Client: The target is a regulatory helix-turn-helix LysR family protein from Gammaproteobacteria: MQSSTFGQLNIFHAIVAAGSIIGASRLLGIASPSISQALKLLEQHIGLPLFQRSTRKMTLTEAGQRLYDDTKYLVSSLDYALEGVKALKEQPPVRCG

My starting nanobody, numbered sequentially, is: QVQLQESGGGLVQAGGSLRLSCAASGRTFGINVMGWFRQAPGKEREFVAAVARDNGLTYNADSVKGRFTISRDNAKNTVSLQMNSLKPEDTAVYYCAALDPSGDDDDDSFYWGQGTQVTVSS

Predicted complex (target, then binder):
């Protein structure tokens, strides 16, 4: 289980995208209990619930909506940056010249 | 109701490439996640890749990471799957999927296409 806030944010975004913990499990390849735990840790860190407790679907609270809106471009930008650095593995070794 | 139309399947040799495409039509307003599942004979349908419209994040099954790239044209509600370095174990019927945000049960409901066959010969 990734314990970092960034990892927890990625899991949060997967839950929003999938609409459920089971759906997020399919998207991430992570067992549902681990997804639930990551969400719980994120909510503890923030001090507010991010999803409403009483609905069958994972419906965002006001705090959850704000977190989603404020972080969605940050998460995708960081993911893009990491993939850009990983693409350096596909380049030839440094040329000696 | 959402309709999904796949295209691009076919026969390809191992190590080759193939590009699948899927267009969504109908009531598409609430659809955020679109992607691909596959089913080999005698096996359960398994997740391959997905992309979320709202944040642009992509998701890939471990078995295809680094080889398959999913992309989405939000203006046309079209998702594409670029499949490189294909292996015989990638042989399956590939189904386009769109996640129904209004599903009636606790399992996420997907709208499914009819499937397109991908065959990778050794």
């Amino acid at each position: 289980m990734q314990s970092s806030t960034f990892g927890q944010l990625n899991i949060f975004h997967a839950i929003v995208a999938a609409g459920s913990i089971i759906g997020a499990s399919r998207l991430l390849g992570i067992a549902s209990p681990s997804i639930s735990q990551a969400l719980k840790l994120l909510e503890q860190h923030i001090g507010l619930p991010l999803f409403q407790r009483s609905t069958r679907k994972m419906t965002l609270t006001e705090a959850g909506q704000r977190l989603y809106d404020d972080t969605k471009y940050l998460v995708s930008s960081l993911d893009y940056a990491l993939e850009g650095v990983k693409a350096l593995k596909e380049q030839p070794p440094v040329r000696c010249g | 109701q959402v309709q999904l139309q796949e295209s691009g399947g076919g026969l390809v040799q191992a190590g080759g490439s193939l590009r699948l495409s899927c267009a969504a039509s109908g009531r598409t307003f609430g659809i955020n996640v679109m992607g691909w599942f596959r089913q080999a004979p005698g096996k359960e349908r398994e997740f391959v890749a997905a992309v979320a419209r709202d944040n642009g994040l992509t998701y890939n099954a471990d078995s295809v990471k680094g080889r398959f790239t999913i992309s989405r044209d939000n203006a046309k509600n079209t998702v594409s799957l670029q499949m490189n370095s294909l292996k015989p174990e990638d042989t399956a019927v590939y189904y386009c999927a769109a996640l129904d945000p209004s599903g009636d049960d606790d399992d996420d409901s997907f709208y499914w296409g009819q499937g397109t066959q991908v065959t990778v010969s050794s």

Consultant: All structures and binding effects here are model predictions, and experiments might show otherwise.

Client: Binder Ser109, in CDR3, has no steady target contact. True or false: S109D would cost some binding.

Consultant: False; predicted binding is retained. Aspartate finds no steady partner either, so the starting design remains the running best.

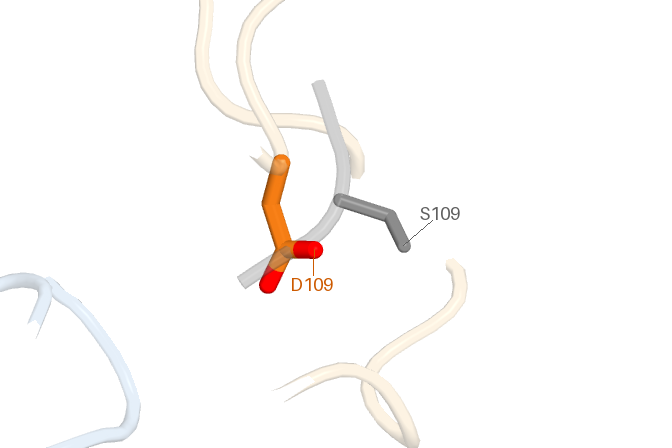
S109D, with no target residue close enough to draw; close-ups show old side chains gray, new ones orange and target residues blue. Each close-up shows one of several predicted models, with close polar atoms joined by dashes; only those that persist from model to model count as bonds in the text.

Client: In CDR2, Asn55's backbone hydrogen-bonds to target Ser76, while CDR3's Phe110 grazes target Arg26. Does N55R with F110G bind better or worse?

Consultant: Worse; predicted binding drops. No reliable pose emerges, and either mutation could be responsible.

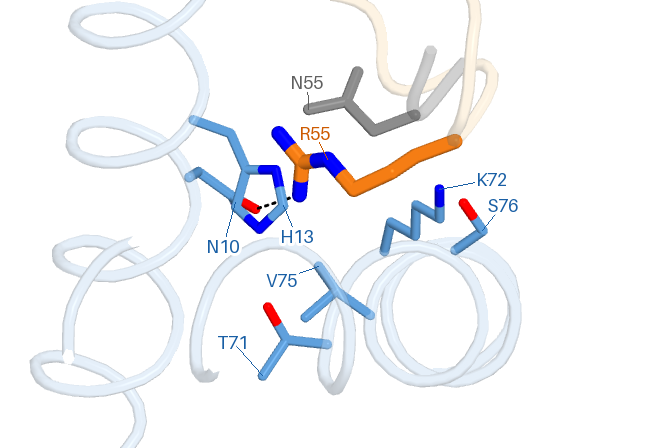
N55R with target His13, Lys72 and Ser76.

Client: CDR2's Tyr59 rests against target Ala14, Leu27 and Leu28, and CDR3's Asp108 hydrogen-bonds to target Ser20. What's the verdict on Y59S with D108Y?

Consultant: Unfavorable: weaker predicted binding, with an uncertain pose. Serine may leave that hydrophobic patch uncovered, but neither mutation is isolated.

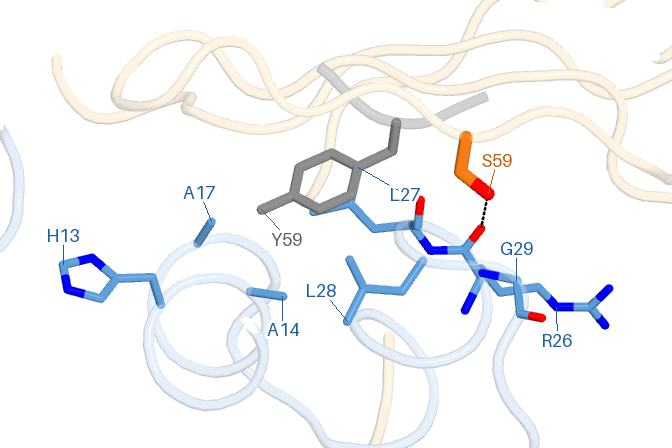
Y59S with target Ala14, Leu27 and Leu28.

Client: True or false: N55F alone, at the residue bonded to target Ser76, would cost binding.

Consultant: True, the model expects a loss, and cannot place the binder confidently. A bulky ring may fit this site poorly.

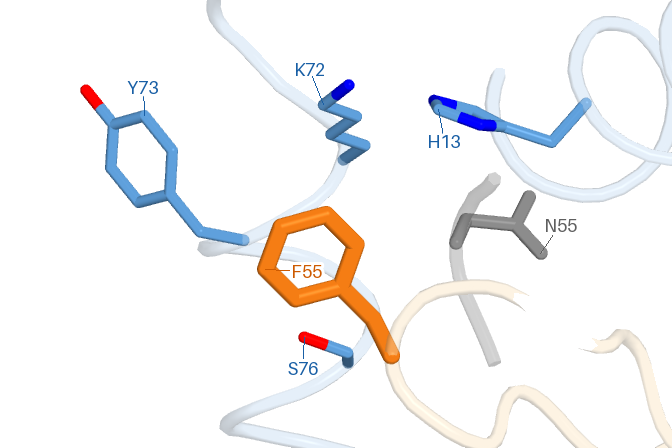
N55F with target Lys72, Tyr73 and Ser76.

Client: I'm considering D108P, replacing the aspartate bonded to target Ser20. Better or worse?

Consultant: Neither, it's predicted about the same. Proline only brushes target Ser20, Gly23 and Arg26, so the hydrogen bond seems dispensable. The starting design stays.

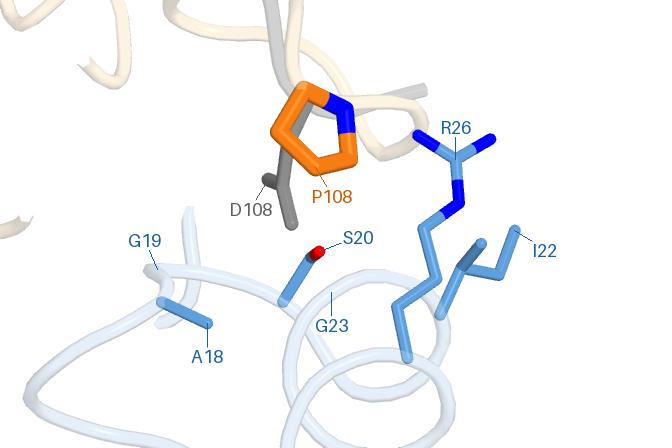
D108P with target Ser20, Gly23 and Arg26.

Client: CDR2's Ala52 scarcely reaches target Ala17. What's the verdict on A52L?

Consultant: Favorable: stronger predicted binding, making this the running best. Leucine packs against Ala17, probably filling space alanine leaves empty. Binder Tyr59 also gains packing and a hydrogen bond with target Asn10, and binder Pro101 meets target Ala18.

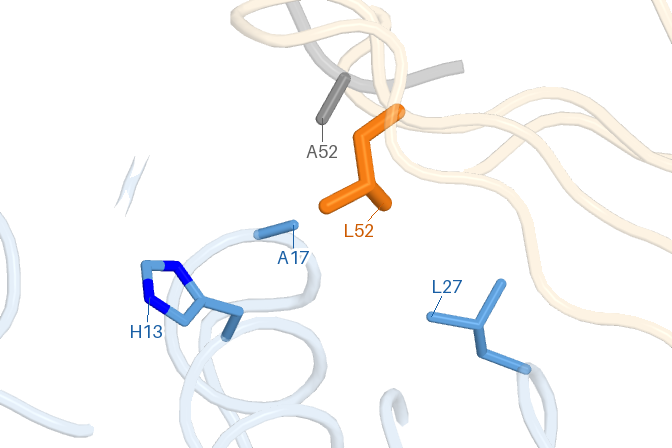
A52L with target His13, Ala17 and Leu27.

Client: Binder Phe110 now lies against target Arg26. True or false: F110L would cost binding.

Consultant: False; it gains predicted binding and is carried forward. Leucine also packs on Arg26, so the contacts don't explain the gain.

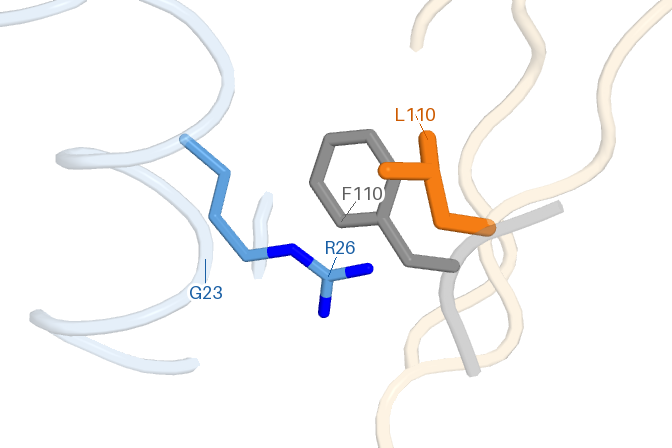
F110L with target Gly23 and Arg26.

Client: CDR3's Leu99 touches target Ala18 and Leu27. Does L99M bind better or worse than the running best?

Consultant: Worse; predicted binding drops. Methionine keeps Ala18 but trades Leu27 for Gly23. Branched leucine may cover this hydrophobic spot better, and a new backbone hydrogen bond from binder Pro101 to target Lys57 doesn't compensate.

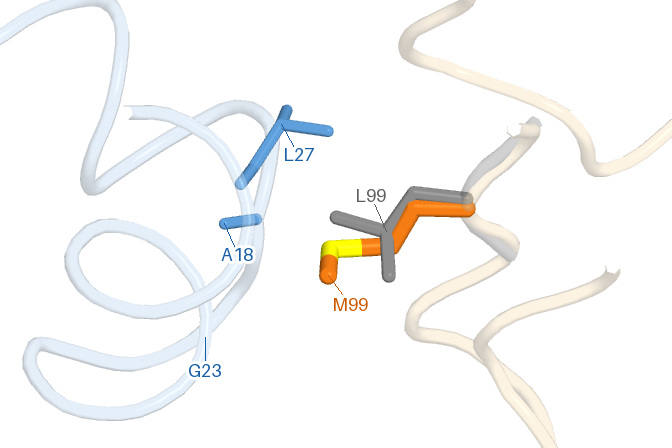
L99M with target Ala18, Gly23 and Leu27.

Client: Binder Tyr59 packs against target Asn10, Ala14 and Leu28, hydrogen-bonding to the backbone of the first two. CDR3's Asp106 has no steady partner. Your verdict on Y59L with D106L?

Consultant: Unfavorable: much weaker predicted binding. Leu59 keeps only target Leu28, Leu106 grazes target Arg26, and binder Leu99 loses target Leu27. Losing the ring's reach is a plausible cause, though D106L may contribute.

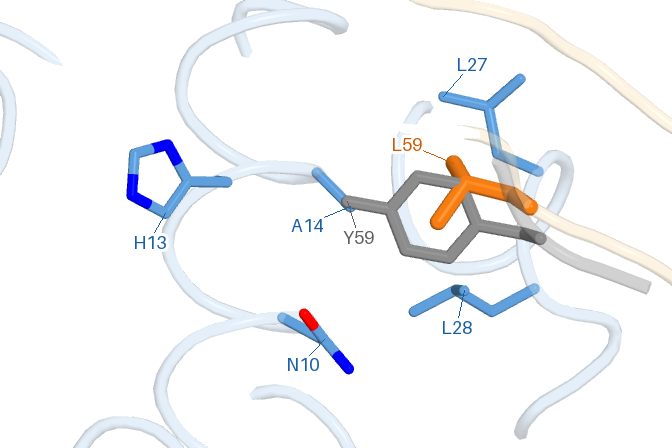
Y59L with target Asn10, Ala14 and Leu28.

Client: CDR1's Asn32 sits against target Ala17 and hydrogen-bonds to its backbone. True or false: N32F would cost binding.

Consultant: True, the predicted loss is large, with no dependable pose. Phenylalanine's side chain cannot make that bond and may crowd the helix.

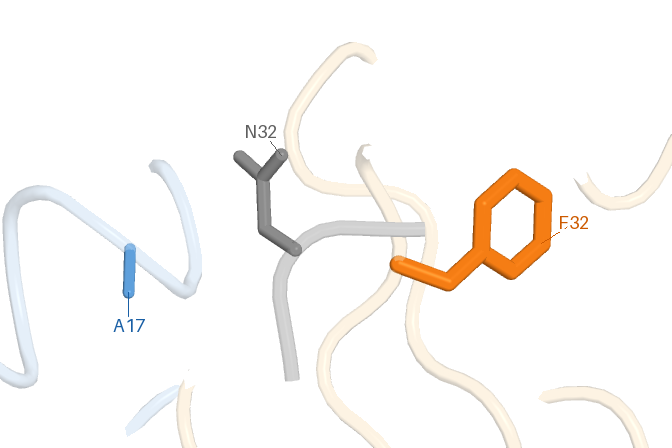
N32F with target Ala17.

Client: CDR1's Val33 touches target Ala17 and Leu27, and binder Leu110 touches target Arg26. Should I expect better or worse from V33A with L110F?

Consultant: Better; predicted binding improves, and both are kept. Ala33 retains only Leu27, the restored Phe110 reaches Arg26 and Leu27, and binder Ala50 gains Leu27 too. A smaller residue 33 may let its neighbors close around that leucine, though the mutations' shares are unresolved.

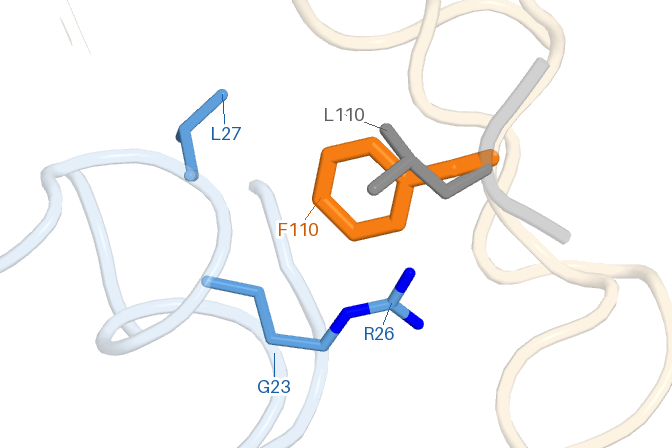
L110F with target Gly23, Arg26 and Leu27.

Client: CDR2's Thr58 hydrogen-bonds to target Asp79, and binder Phe110 covers target Arg26 and Leu27. What's the verdict on T58D with F110D?

Consultant: Unfavorable: far weaker predicted binding, without a trustworthy pose. Asp58 could repel Asp79, and Asp110 would put charge beside greasy Leu27; either might explain it.

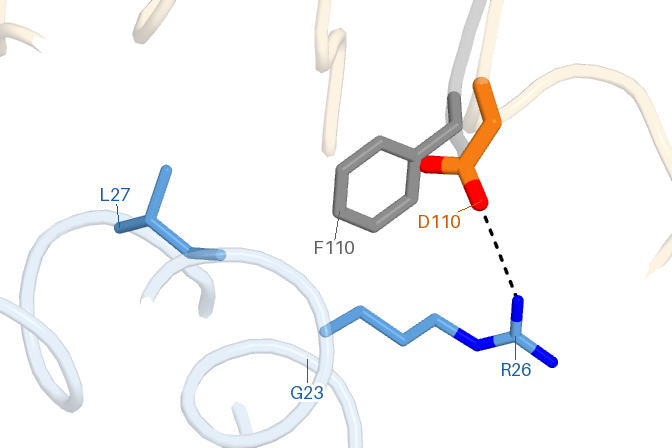
F110D with target Gly23, Arg26 and Leu27.

Client: Binder Tyr59 still holds target Asn10, Ala14 and Leu28, while Ser109 lacks a steady partner. True or false: Y59W with S109D would cost binding.

Consultant: False; it gains predicted binding and becomes the running best. Tryptophan covers the same residues without tyrosine's hydrogen bonds, and Asp109 forms a salt bridge with target Lys57, although binder Thr58 loses target Asp79. S109D alone was neutral, which hints at the larger ring, but that earlier design lacked this bridge, so both may help.

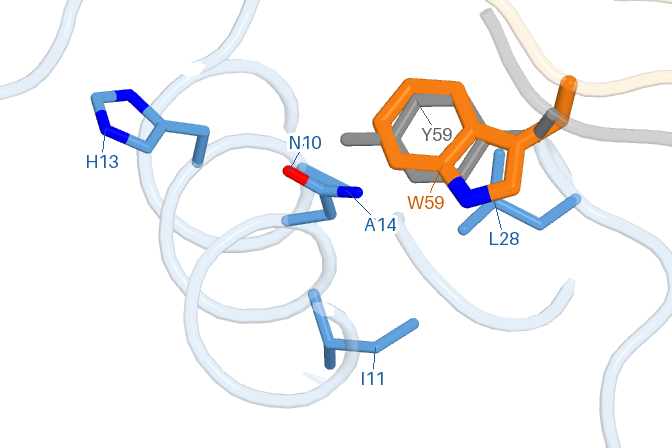
Y59W with target Asn10, Ala14 and Leu28.

Client: CDR2's Leu57 nestles against target Asn10, Val75 and Asp79. Is L57Y better or worse?

Consultant: Much worse; predicted binding drops sharply. Tyrosine trades Asp79 for His13, and binder Asn55 shifts a hydrogen bond from target Lys72's backbone to His13. The ring probably displaces the loop.

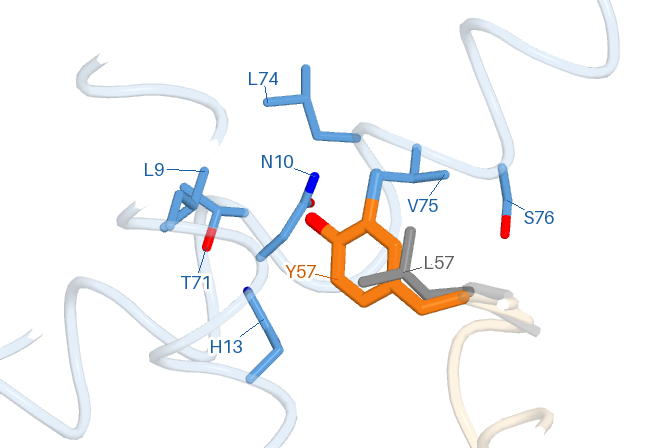
L57Y with target Asn10, His13 and Val75.

Client: Binder Asp108 now forms a salt bridge with target Arg26. What's the verdict on D108G?

Consultant: Indifferent: no real predicted change, so the running best stands. Glycine merely skims target Lys57. New contacts, including binder Gly103 with target Lys57 and binder Asp107 with target Ile22, may offset the lost bridge.

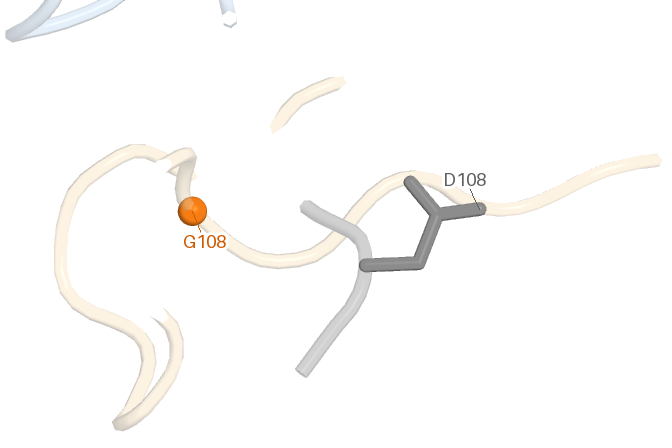
D108G, with the old binder laid onto the new pose and no target residue close enough to draw.

Client: Binder Asn55 packs against target Lys72 and hydrogen-bonds to its backbone and to Ser76. Binder Phe110 covers target Arg26 and Leu27. True or false: N55S with F110I would cost binding.

Consultant: True, the prediction is for weaker binding. Ser55 loses the Lys72 hydrogen bond, and Ile110 keeps only Arg26. Either loss could matter.

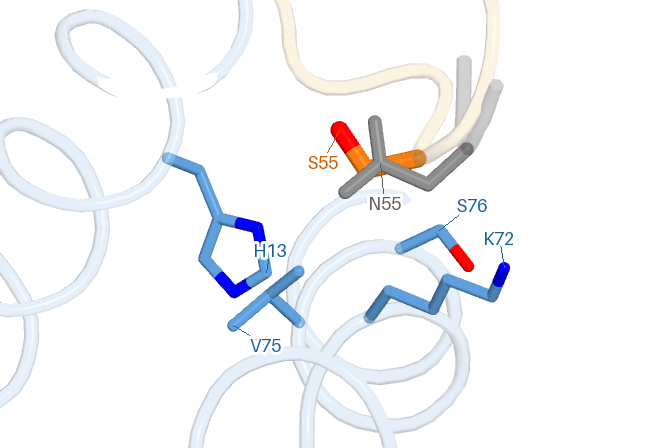
N55S with target Lys72, Val75 and Ser76.

Client: Which candidate is best overall?

Consultant: The one carrying V33A, A52L, Y59W and S109D, predicted to bind far better than the start, with a confident interface: QVQLQESGGGLVQAGGSLRLSCAASGRTFGINAMGWFRQAPGKEREFVAAVLRDNGLTWNADSVKGRFTISRDNAKNTVSLQMNSLKPEDTAVYYCAALDPSGDDDDDDFYWGQGTQVTVSS

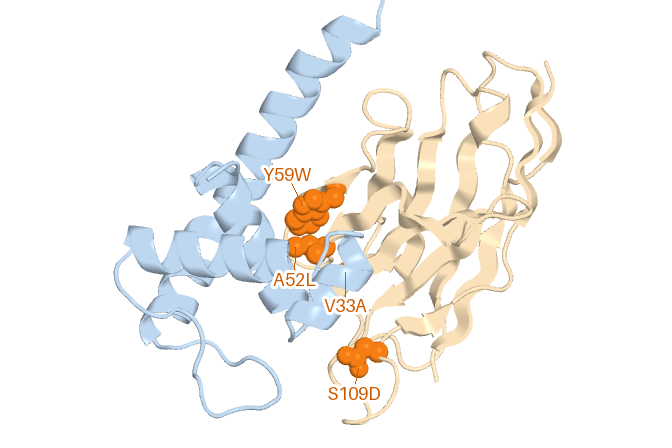
The final complex, target pale blue and binder pale orange, with side chains that differ from the start as orange spheres.

Client: What does this target want from a binder?

Consultant: The predictions favor well-fitted hydrophobic packing. Target Leu27 is surrounded by binder Ala33, Phe47, Ala50, Leu99 and Phe110. Leucine at binder position 52 covers target His13, Ala14 and Ala17, and a large aromatic at 59 spans target Asn10, Ala14 and Leu28. Leucine is preferred to tyrosine at 57 and to methionine at 99. Position 110 suits phenylalanine or leucine, depending on its surroundings.

They also favor asparagine at binder positions 32 and 55, bonding to the target backbone at Ala17 and Lys72. Binder Asp106, Asp108 and Asp109 pair with target Arg56, Arg26 and Lys57, respectively, though Asp108 appears replaceable.

Avoid bulky rings at binder positions 32, 55 and 57. Be wary of shrinking 59, adding negative charge at 58, or putting glycine, aspartate or isoleucine at 110, though that evidence comes only from paired mutations.